# Side-chain replacements in a minibinder for a Trichomonas vaginalis nucleoplasmin-like domain-containing protein

Target, the Trichomonas vaginalis nucleoplasmin-like domain-containing protein (possibly one domain of it): METITIPYGKKVKVTVPSDSETTLTINGAAISVEKEIPTSGRVVIYLSSIQNGKAGPEIAIAPLTIGKAETCKLDYIFEPTNQFILSTKGDKIDVVVHTYLMNFEKPEIEILE

Starting binder: SRPGRVLQFVEIERREYVKDGGKDVLEVEVAAFYREGGRPRKVTFYVLVAPDASDAEIQRVALETARKVLAL

Predicted starting complex, target first:
């Protein structure tokens, strides 16, 4: 399992390895505890697939609220070579997304500006 | 596997009025039910609509967004 941090204000591009024997699953998300967390706040995680070199529409996949809903289960599946972008909108809150890929394989992760 | 995804229907699971960037919005949790390779599948996503959106508008946006989700 790999944990991907999405810093506030950043977009994170993820690439499923071309030699992967299986799919990548996004199976969860949570508010990051790596840094000091505000006492209240809301953030929404967005997902967009990249197809033919272009990012598609952003889909709201996880609204998270400090003190109320700080984690959620997800079930988004991507094939080898697929690329997608994770981002957030809302308060200044970092989030993490949990992914699964078999055989100790790891996706390529690139933080965009 | 690689079979196409065929949307069957969407279901509104929950609605909640929230503040999004200081503005009132209606947050709608949607489940899309679809088939892939003959297998039934479900995916959950969210749409943010005007707080006075009608049920018909909510359904329309949910369907439109589900098609985008299935194209991910």
């Amino acid at each position: 399992m790999e944990t991907i941090t999405i810093p506030y204000g950043k977009k994170v591009k993820v690439t499923v390895p071309s030699d992967s024997e299986t799919t990548l699953t996004i199976n969860g998300a949570a508010i990051s505890v790596e840094k000091e967390i505000p006492t209240s706040g809301r953030v929404v995680i967005y997902l967009s697939s990249i197809q033919n070199g272009k990012a598609g529409p952003e889909i709201a996949i996880a609204p998270l609220t400090i003190g109320k809903a700080e984690t959620c289960k997800l079930d988004y599946i991507f094939e080898p070579t697929n690329q997608f972008i994770l981002s957030t909108k809302g308060d200044k809150i970092d989030v993490v997304v949990h992914t699964y890929l078999m055989n100790f394989e790891k996706p390529e992760i690139e933080i965009l500006e | 596997s690689r079979p196409g995804r065929v949307l069957q229907f969407v279901e509104i699971e929950r609605r909640e009025y929230v503040k999004d960037g200081g503005k009132d919005v209606l947050e709608v949790e949607v489940a899309a039910f679809y088939r892939e390779g003959g297998r039934p599948r479900k995916v959950t996503f969210y749409v943010l609509v005007a707080p006075d959106a009608s049920d018909a508008e909510i359904q329309r946006v949910a369907l439109e967004t589900a098609r985008k989700v299935l194209a991910l």

All structures here were modeled rather than measured, so every effect on binding is a prediction.

## The binder's third strand and helix end

The first variant, Thr44→Met with Tyr46→Met, was predicted to bind far worse than the starting design. Both positions lie in the binder's third strand, and their backbone hydrogen bonds to target Tyr76 and Ala60 survived. The binder's Tyr46 had rested against target Ala60, Ile61 and Pro63, whereas methionine left Ile61 and reached Val44 and Ala62. A flexible chain may have been a poor substitute for a flat ring, though Met44 could also have contributed.

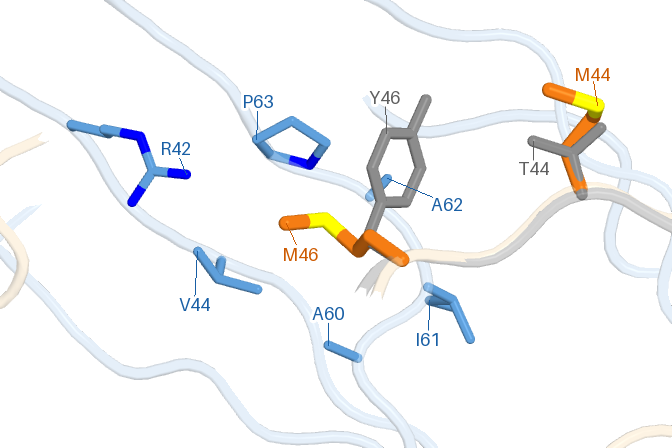
Tyr46→Met and Thr44→Met near target Val44, Ala60, Ile61 and Pro63, with old side chains gray, new ones orange and target residues blue. Only one of the repeated predictions is pictured each time, with dashes for its possible hydrogen bonds; only those that persist from model to model count as bonds in the text.

Tyr46→Lys with Leu72→Phe was also predicted to bind far worse. The model could not place this variant reliably, so there were no new contacts to interpret. The binder's Leu72, just past its helix, had nestled among target Leu47, Ser48, Ser49, Ile59, Tyr76 and Phe78. Phenylalanine may have been too bulky there, and lysine brought charge to a largely nonpolar patch.

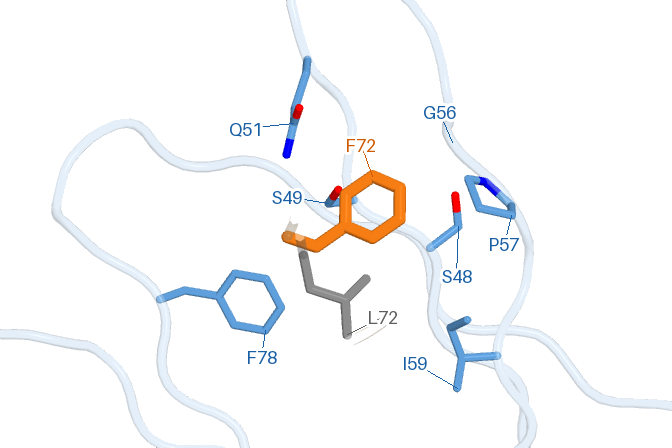
Leu72→Phe, overlaid on the earlier design's pose, near target Ser49, Ile59 and Phe78.

For Asp20→Glu with Lys68→Tyr, the prediction was worse binding. In the binder's first strand, Asp20 had formed a salt bridge with target Arg42, which the longer glutamate failed to keep. On the helix, Tyr68 preserved lysine's contact with target Pro57, hydrogen-bonded to its backbone and reached Ile59. However, binder Leu72 lost touch with target Ser48 and Ile59, so the ring may have gained its contacts at a neighbor's expense.

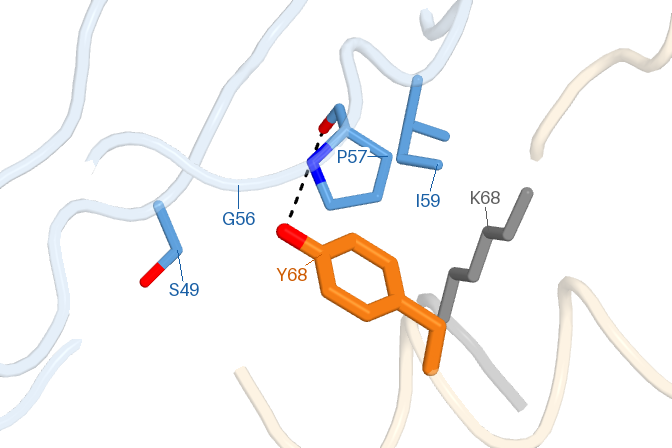
Lys68→Tyr beside target Pro57 and Ile59.

Pairing Tyr46→Phe with Leu72→Val gave a variant predicted to bind far worse. Phenylalanine reproduced tyrosine's packing and backbone hydrogen bond, but valine retained only target Phe78 from the cluster around leucine. The shorter side chain probably left that hydrophobic site underfilled, although the missing hydroxyl at binder position 46 could have mattered too.

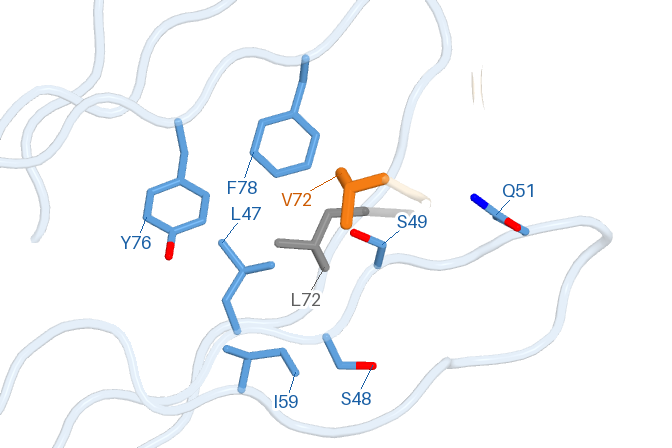
Leu72→Val among target Leu47, Ile59, Tyr76 and Phe78.

## The charged contacts and the neighboring nonpolar surface

Glu16→Lys with Leu48→Thr was predicted to bind far worse. Glu16, in the binder's first strand, had formed a salt bridge with target Lys68, while Leu48 in the third strand had only grazed target Arg42 and Tyr46. Neither new residue held a stable contact. The charge reversal was the likelier cause, since it turned an attractive pair into a repulsive one.

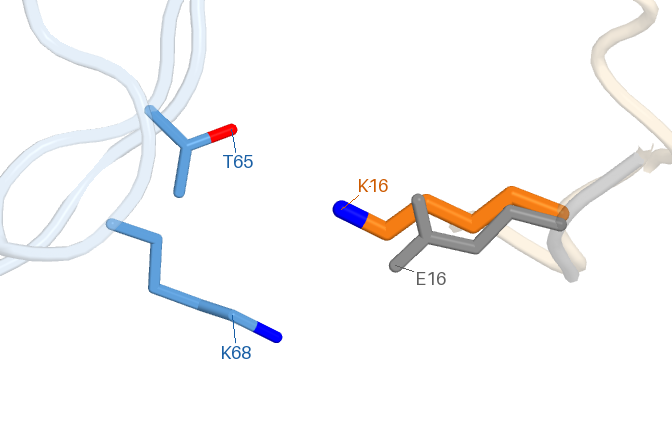
Glu16→Lys near target Thr65 and Lys68.

Far worse binding was likewise predicted for Phe45→Arg with Tyr46→Trp, and no dependable pose emerged. The binder's Phe45 had sat at the fringe of target Ile59, Ala60 and Tyr76. Putting a charge beside that hydrophobic surface while enlarging the adjacent ring may have disturbed the third strand's fit.

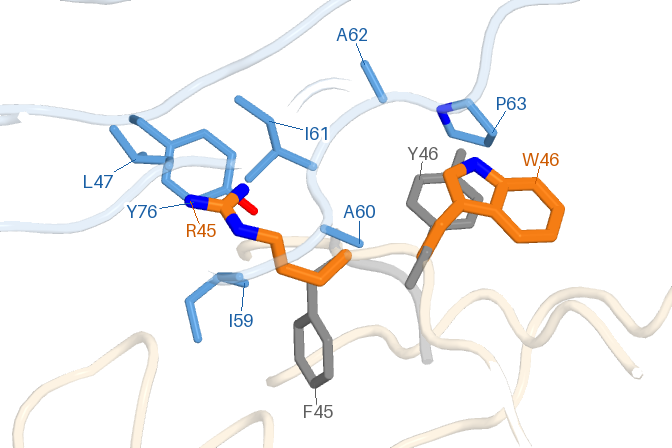
Tyr46→Trp and Phe45→Arg, overlaid on the earlier design's pose, near target Ile59, Ala60, Pro63 and Tyr76.

The helix variant Lys68→Leu with Val69→Leu was predicted to bind worse. Binder Leu68 still touched target Pro57, and Leu69 added target Tyr76 to valine's contact with Ile59. Meanwhile, binder Leu72 came away from target Leu47, Ser48 and Ile59. Extra bulk at position 69 may have propped the end of the helix off the surface.

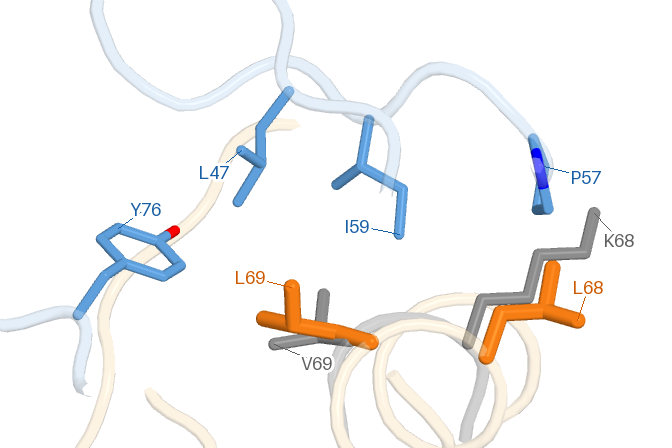
Val69→Leu and Lys68→Leu near target Pro57, Ile59 and Tyr76.

With Glu16→Trp and Tyr46→Leu, the binder was predicted to bind far worse. Tryptophan gave up the salt bridge to target Lys68 and only brushed Arg42 and Pro63. Leucine kept the backbone bond to target Ala60 but traded Ile61 for Ala62. Binder Val18, Glu27 and Lys68 also lost packing, and new polar contacts from binder Arg2 to target Ile77 and Glu79 apparently did not compensate.

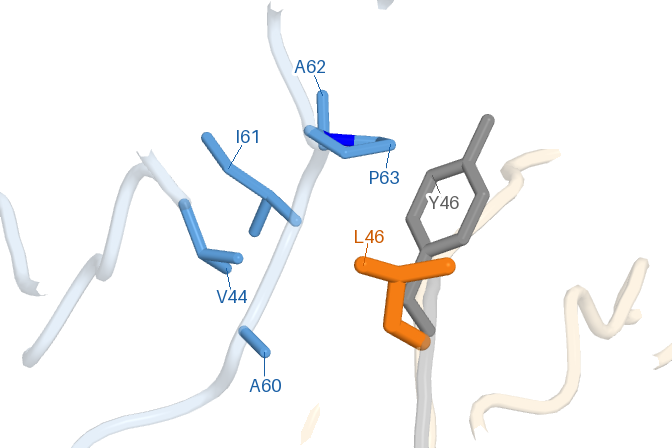
Tyr46→Leu beside target Ala60, Ile61, Ala62 and Pro63.

Glu27→Arg with Tyr46→His was predicted to bind far worse as well. Glu27, in the binder's second strand, had formed a salt bridge with target Arg42 and leaned on Pro63. The variant adopted a different pose, in which neither new residue made lasting contact with the target. Repulsion between the arginines, or the smaller and more polar ring at binder position 46, could have disfavored the original arrangement.

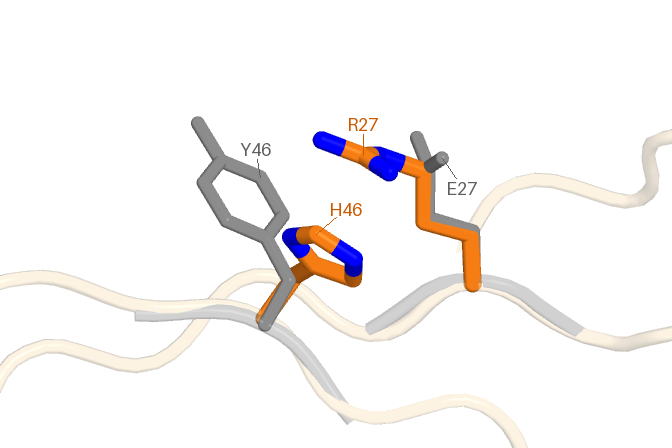
Tyr46→His and Glu27→Arg, with the old binder overlaid on the new pose and no target residue close enough to draw.

Glu27→Asp with Leu48→Arg was predicted to bind far worse, with no trustworthy placement on the target. Aspartate kept the negative charge but may have been too short to reach target Arg42 well. Binder Arg48 also put a positive charge near that same arginine, so the variant did not establish that chain length alone was responsible.

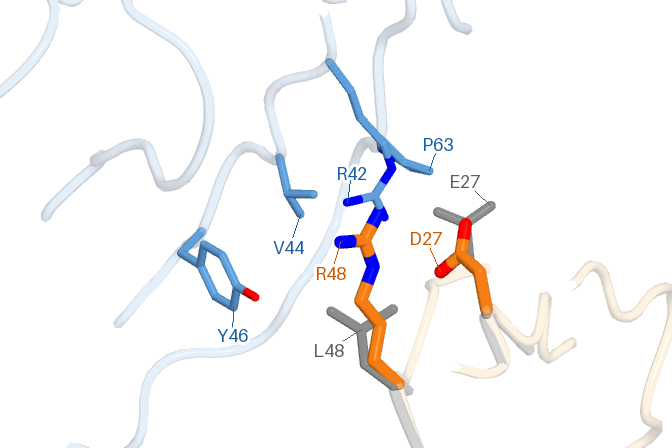
Glu27→Asp and Leu48→Arg, overlaid on the earlier design's pose, near target Arg42, Val44 and Tyr46.

## The surfaces around target Val44 and Ile59

Asp20→His with Val69→Ala was predicted to bind better and became the working design. Histidine gave up aspartate's salt bridge to target Arg42 and instead lay against target Val44 and Lys89, so that bridge appeared dispensable. Alanine still touched target Ile59. Binder Phe45 now packed against Ile59 too, and the backbone of binder Ala71 hydrogen-bonded to target Ser49, although Leu72 lost its contact with that serine. A smaller residue at 69 may have let the helix settle, but the benefit could have come from either replacement.

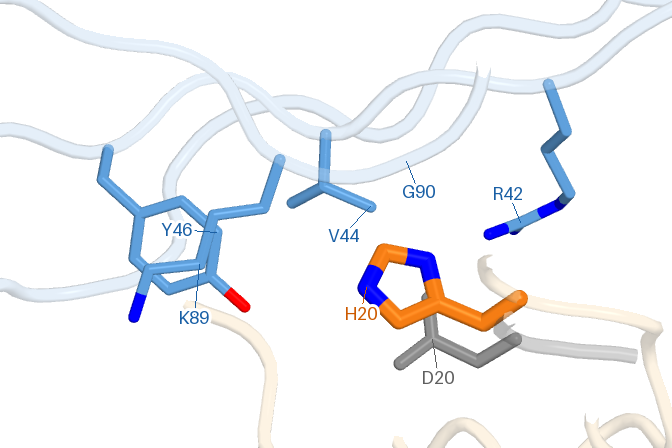
Asp20→His near target Arg42, Val44 and Lys89.

Against this new working design, Lys19→Glu with Tyr46→Phe was predicted to bind worse. Position 19, in the binder's first strand, only skimmed target Arg42 with either side chain. Phenylalanine kept the backbone bond to target Ala60 but no longer packed against it, and binder His20 lost target Lys89. These modest shifts did not show whether the charge reversal or the missing hydroxyl mattered more.

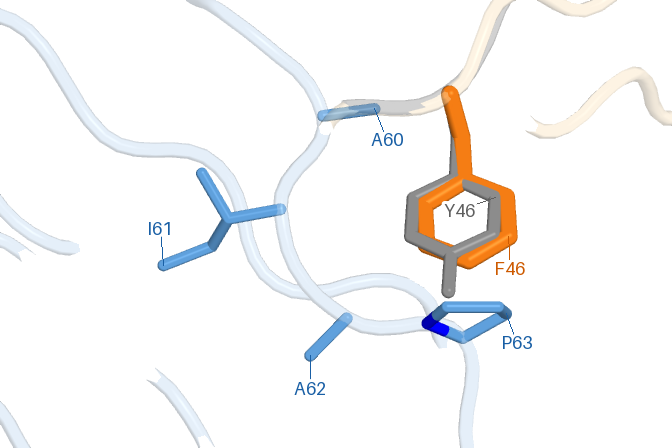
Tyr46→Phe beside target Ala60, Ile61 and Pro63.

Lys19→Tyr with Phe45→Met was also predicted to bind worse. Tyr19 remained as peripheral as lysine, while methionine only grazed target Ile59, where the phenyl ring had packed. Binder His20 again lost target Lys89, and binder Ala71 lost its bond to target Ser49. The rigid ring may have supported this part of the interface better, though the change at 19 could not be ruled out.

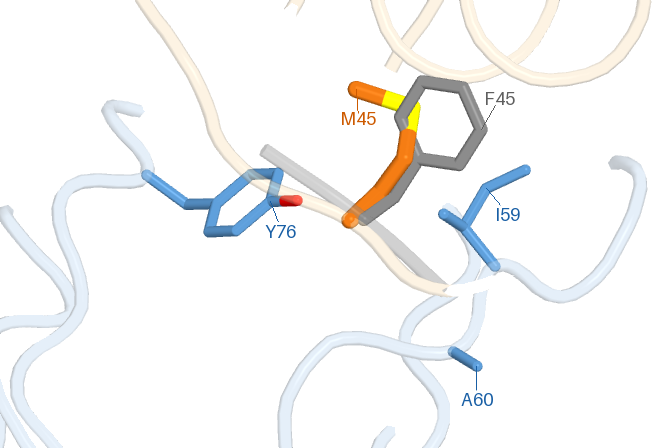
Phe45→Met near target Ile59, Ala60 and Tyr76.

The prediction for Glu27→Trp with Thr44→Met was far worse binding. Tryptophan found target Val44 and Ala60 but surrendered the Arg42 salt bridge and the Pro63 contact. Binder His20 lost both target Val44 and Lys89, perhaps crowded out by the large indole. Binder Met44 kept the backbone bond to target Tyr76, which made position 27 the more obvious suspect.

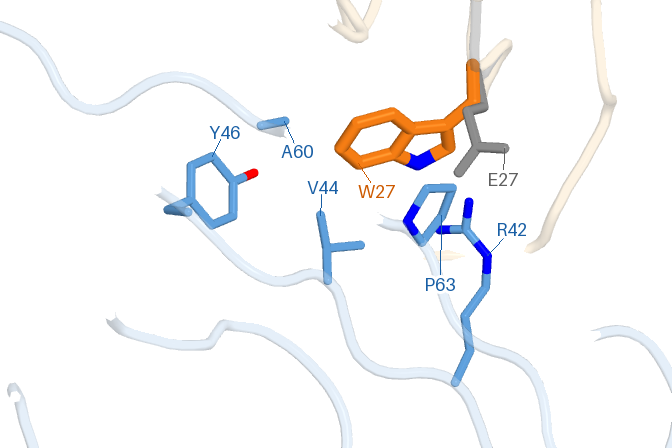
Glu27→Trp near target Arg42, Val44, Ala60 and Pro63.

## The binder's loops, helix and strands

Gly21→Glu with Thr65→Tyr was predicted to bind better, and both replacements were carried into the working design. In the loop after the binder's first strand, glycine had lightly touched target Gly90 and Asp91. Glutamate lay at the edge of Lys89 and Gly90, where opposite charges may have helped, though no salt bridge appeared. On the helix, tyrosine turned threonine's glancing contact with target Ile59 into packing. Binder Arg2 also gained a hydrogen bond to the backbone of target Ile77.

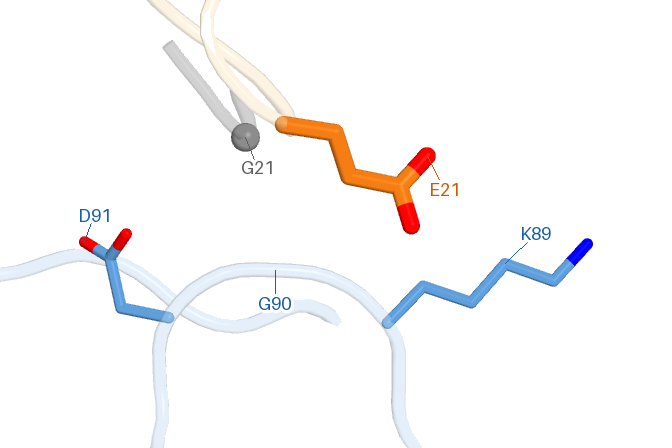
Gly21→Glu near target Lys89, Gly90 and Asp91.

At the binder's termini, Ser1→Ala with Leu72→Gly was predicted to bind far worse. Ser1 had made a backbone hydrogen bond to target Gln51, which alanine did not maintain. Gly72 bonded to Gln51 through its own backbone, but had no side chain to replace leucine's packing against target Leu47, Ser48, Ile59 and Tyr76. As with valine, an underfilled site was the likely cost.

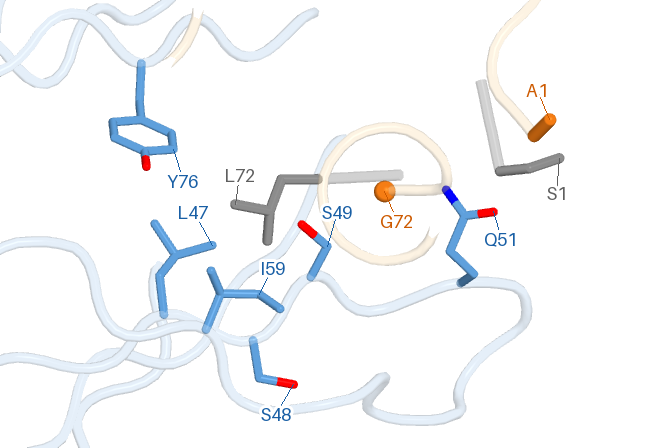
Leu72→Gly and Ser1→Ala near target Leu47, Gln51, Ile59 and Tyr76.

Glu27→Lys with Ala69→Val was predicted to bind far worse, and its position on the target was uncertain. Binder Ala69 had been only lightly touching target Ile59, and valine had been compatible with a defined pose in the starting design. Suspicion therefore fell mainly on lysine, which replaced the salt-bridge partner of target Arg42 with a like charge.

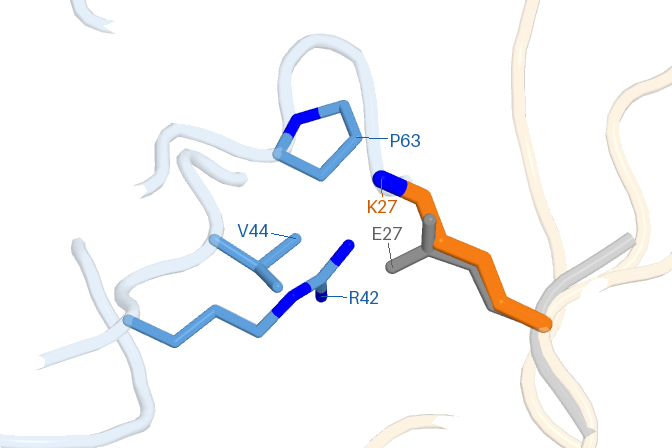
Glu27→Lys, overlaid on the earlier design's pose, near target Arg42, Val44 and Pro63.

Val43→Leu with Leu48→His, both in the binder's third strand, was predicted to bind better and was kept. Leu43 packed against target Tyr76 as valine had, possibly covering the ring more fully. His48 rested on target Val44, whereas Leu48 had merely brushed target Tyr46. Nearby, binder His20 gained a hydrogen bond to that target tyrosine, and binder Glu21 packed against target Lys89. This suggested a closer fit along that edge, without singling out either replacement.

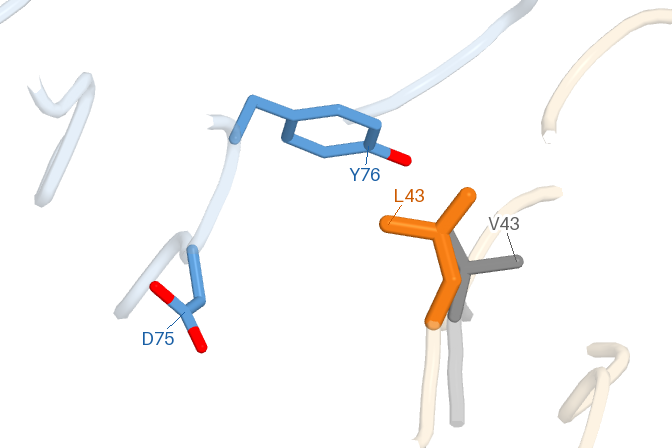
Val43→Leu beside target Asp75 and Tyr76.

## What the predictions favor against this target

That variant was the best overall. It carried Asp20→His, Gly21→Glu, Val43→Leu, Leu48→His, Thr65→Tyr and Val69→Ala, had a confidently modeled interface, and was predicted to bind far better than the starting design.

Final binder: SRPGRVLQFVEIERREYVKHEGKDVLEVEVAAFYREGGRPRKLTFYVHVAPDASDAEIQRVALEYARKALAL

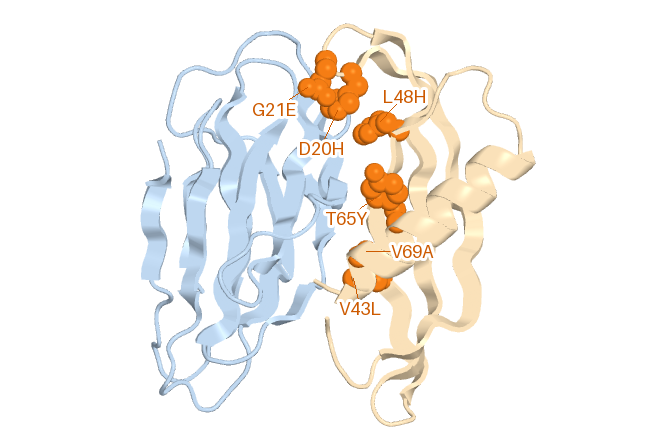
The final complex, with the target pale blue, the binder pale orange and side chains that differ from the start shown as orange spheres.

Because replacements always came in pairs, preferences at single positions remained inferences. The predictions favored a third strand that hydrogen-bonded to target Ala60 and Tyr76 through its backbone, with tyrosine at binder position 46 covering target Ala60, Ile61 and Pro63. Every variant that replaced this tyrosine was predicted to bind worse, even when the backbone bond survived. Beside it, they favored binder Phe45 against target Ile59, and Leu43 with Thr44 at target Tyr76.

The hydrophobic site around target Leu47, Ile59 and Tyr76 was best served by leucine at binder position 72, with a small residue at 69 and lysine at 68. Tyrosine at binder position 65 accompanied a gain, although its packing was not evident in the final complex. On the charged side, the predictions favored glutamates at binder positions 16 and 27, facing target Lys68 and Arg42. They also favored histidines at binder positions 20 and 48 against target Val44, and Glu21 beside target Lys89.

The changes to avoid, by these predictions, were positive charge facing target Arg42 or Lys68, loss of either of those salt bridges, a larger or smaller side chain at binder position 72, and added bulk at 68 or 69 that drew Leu72 away from its site.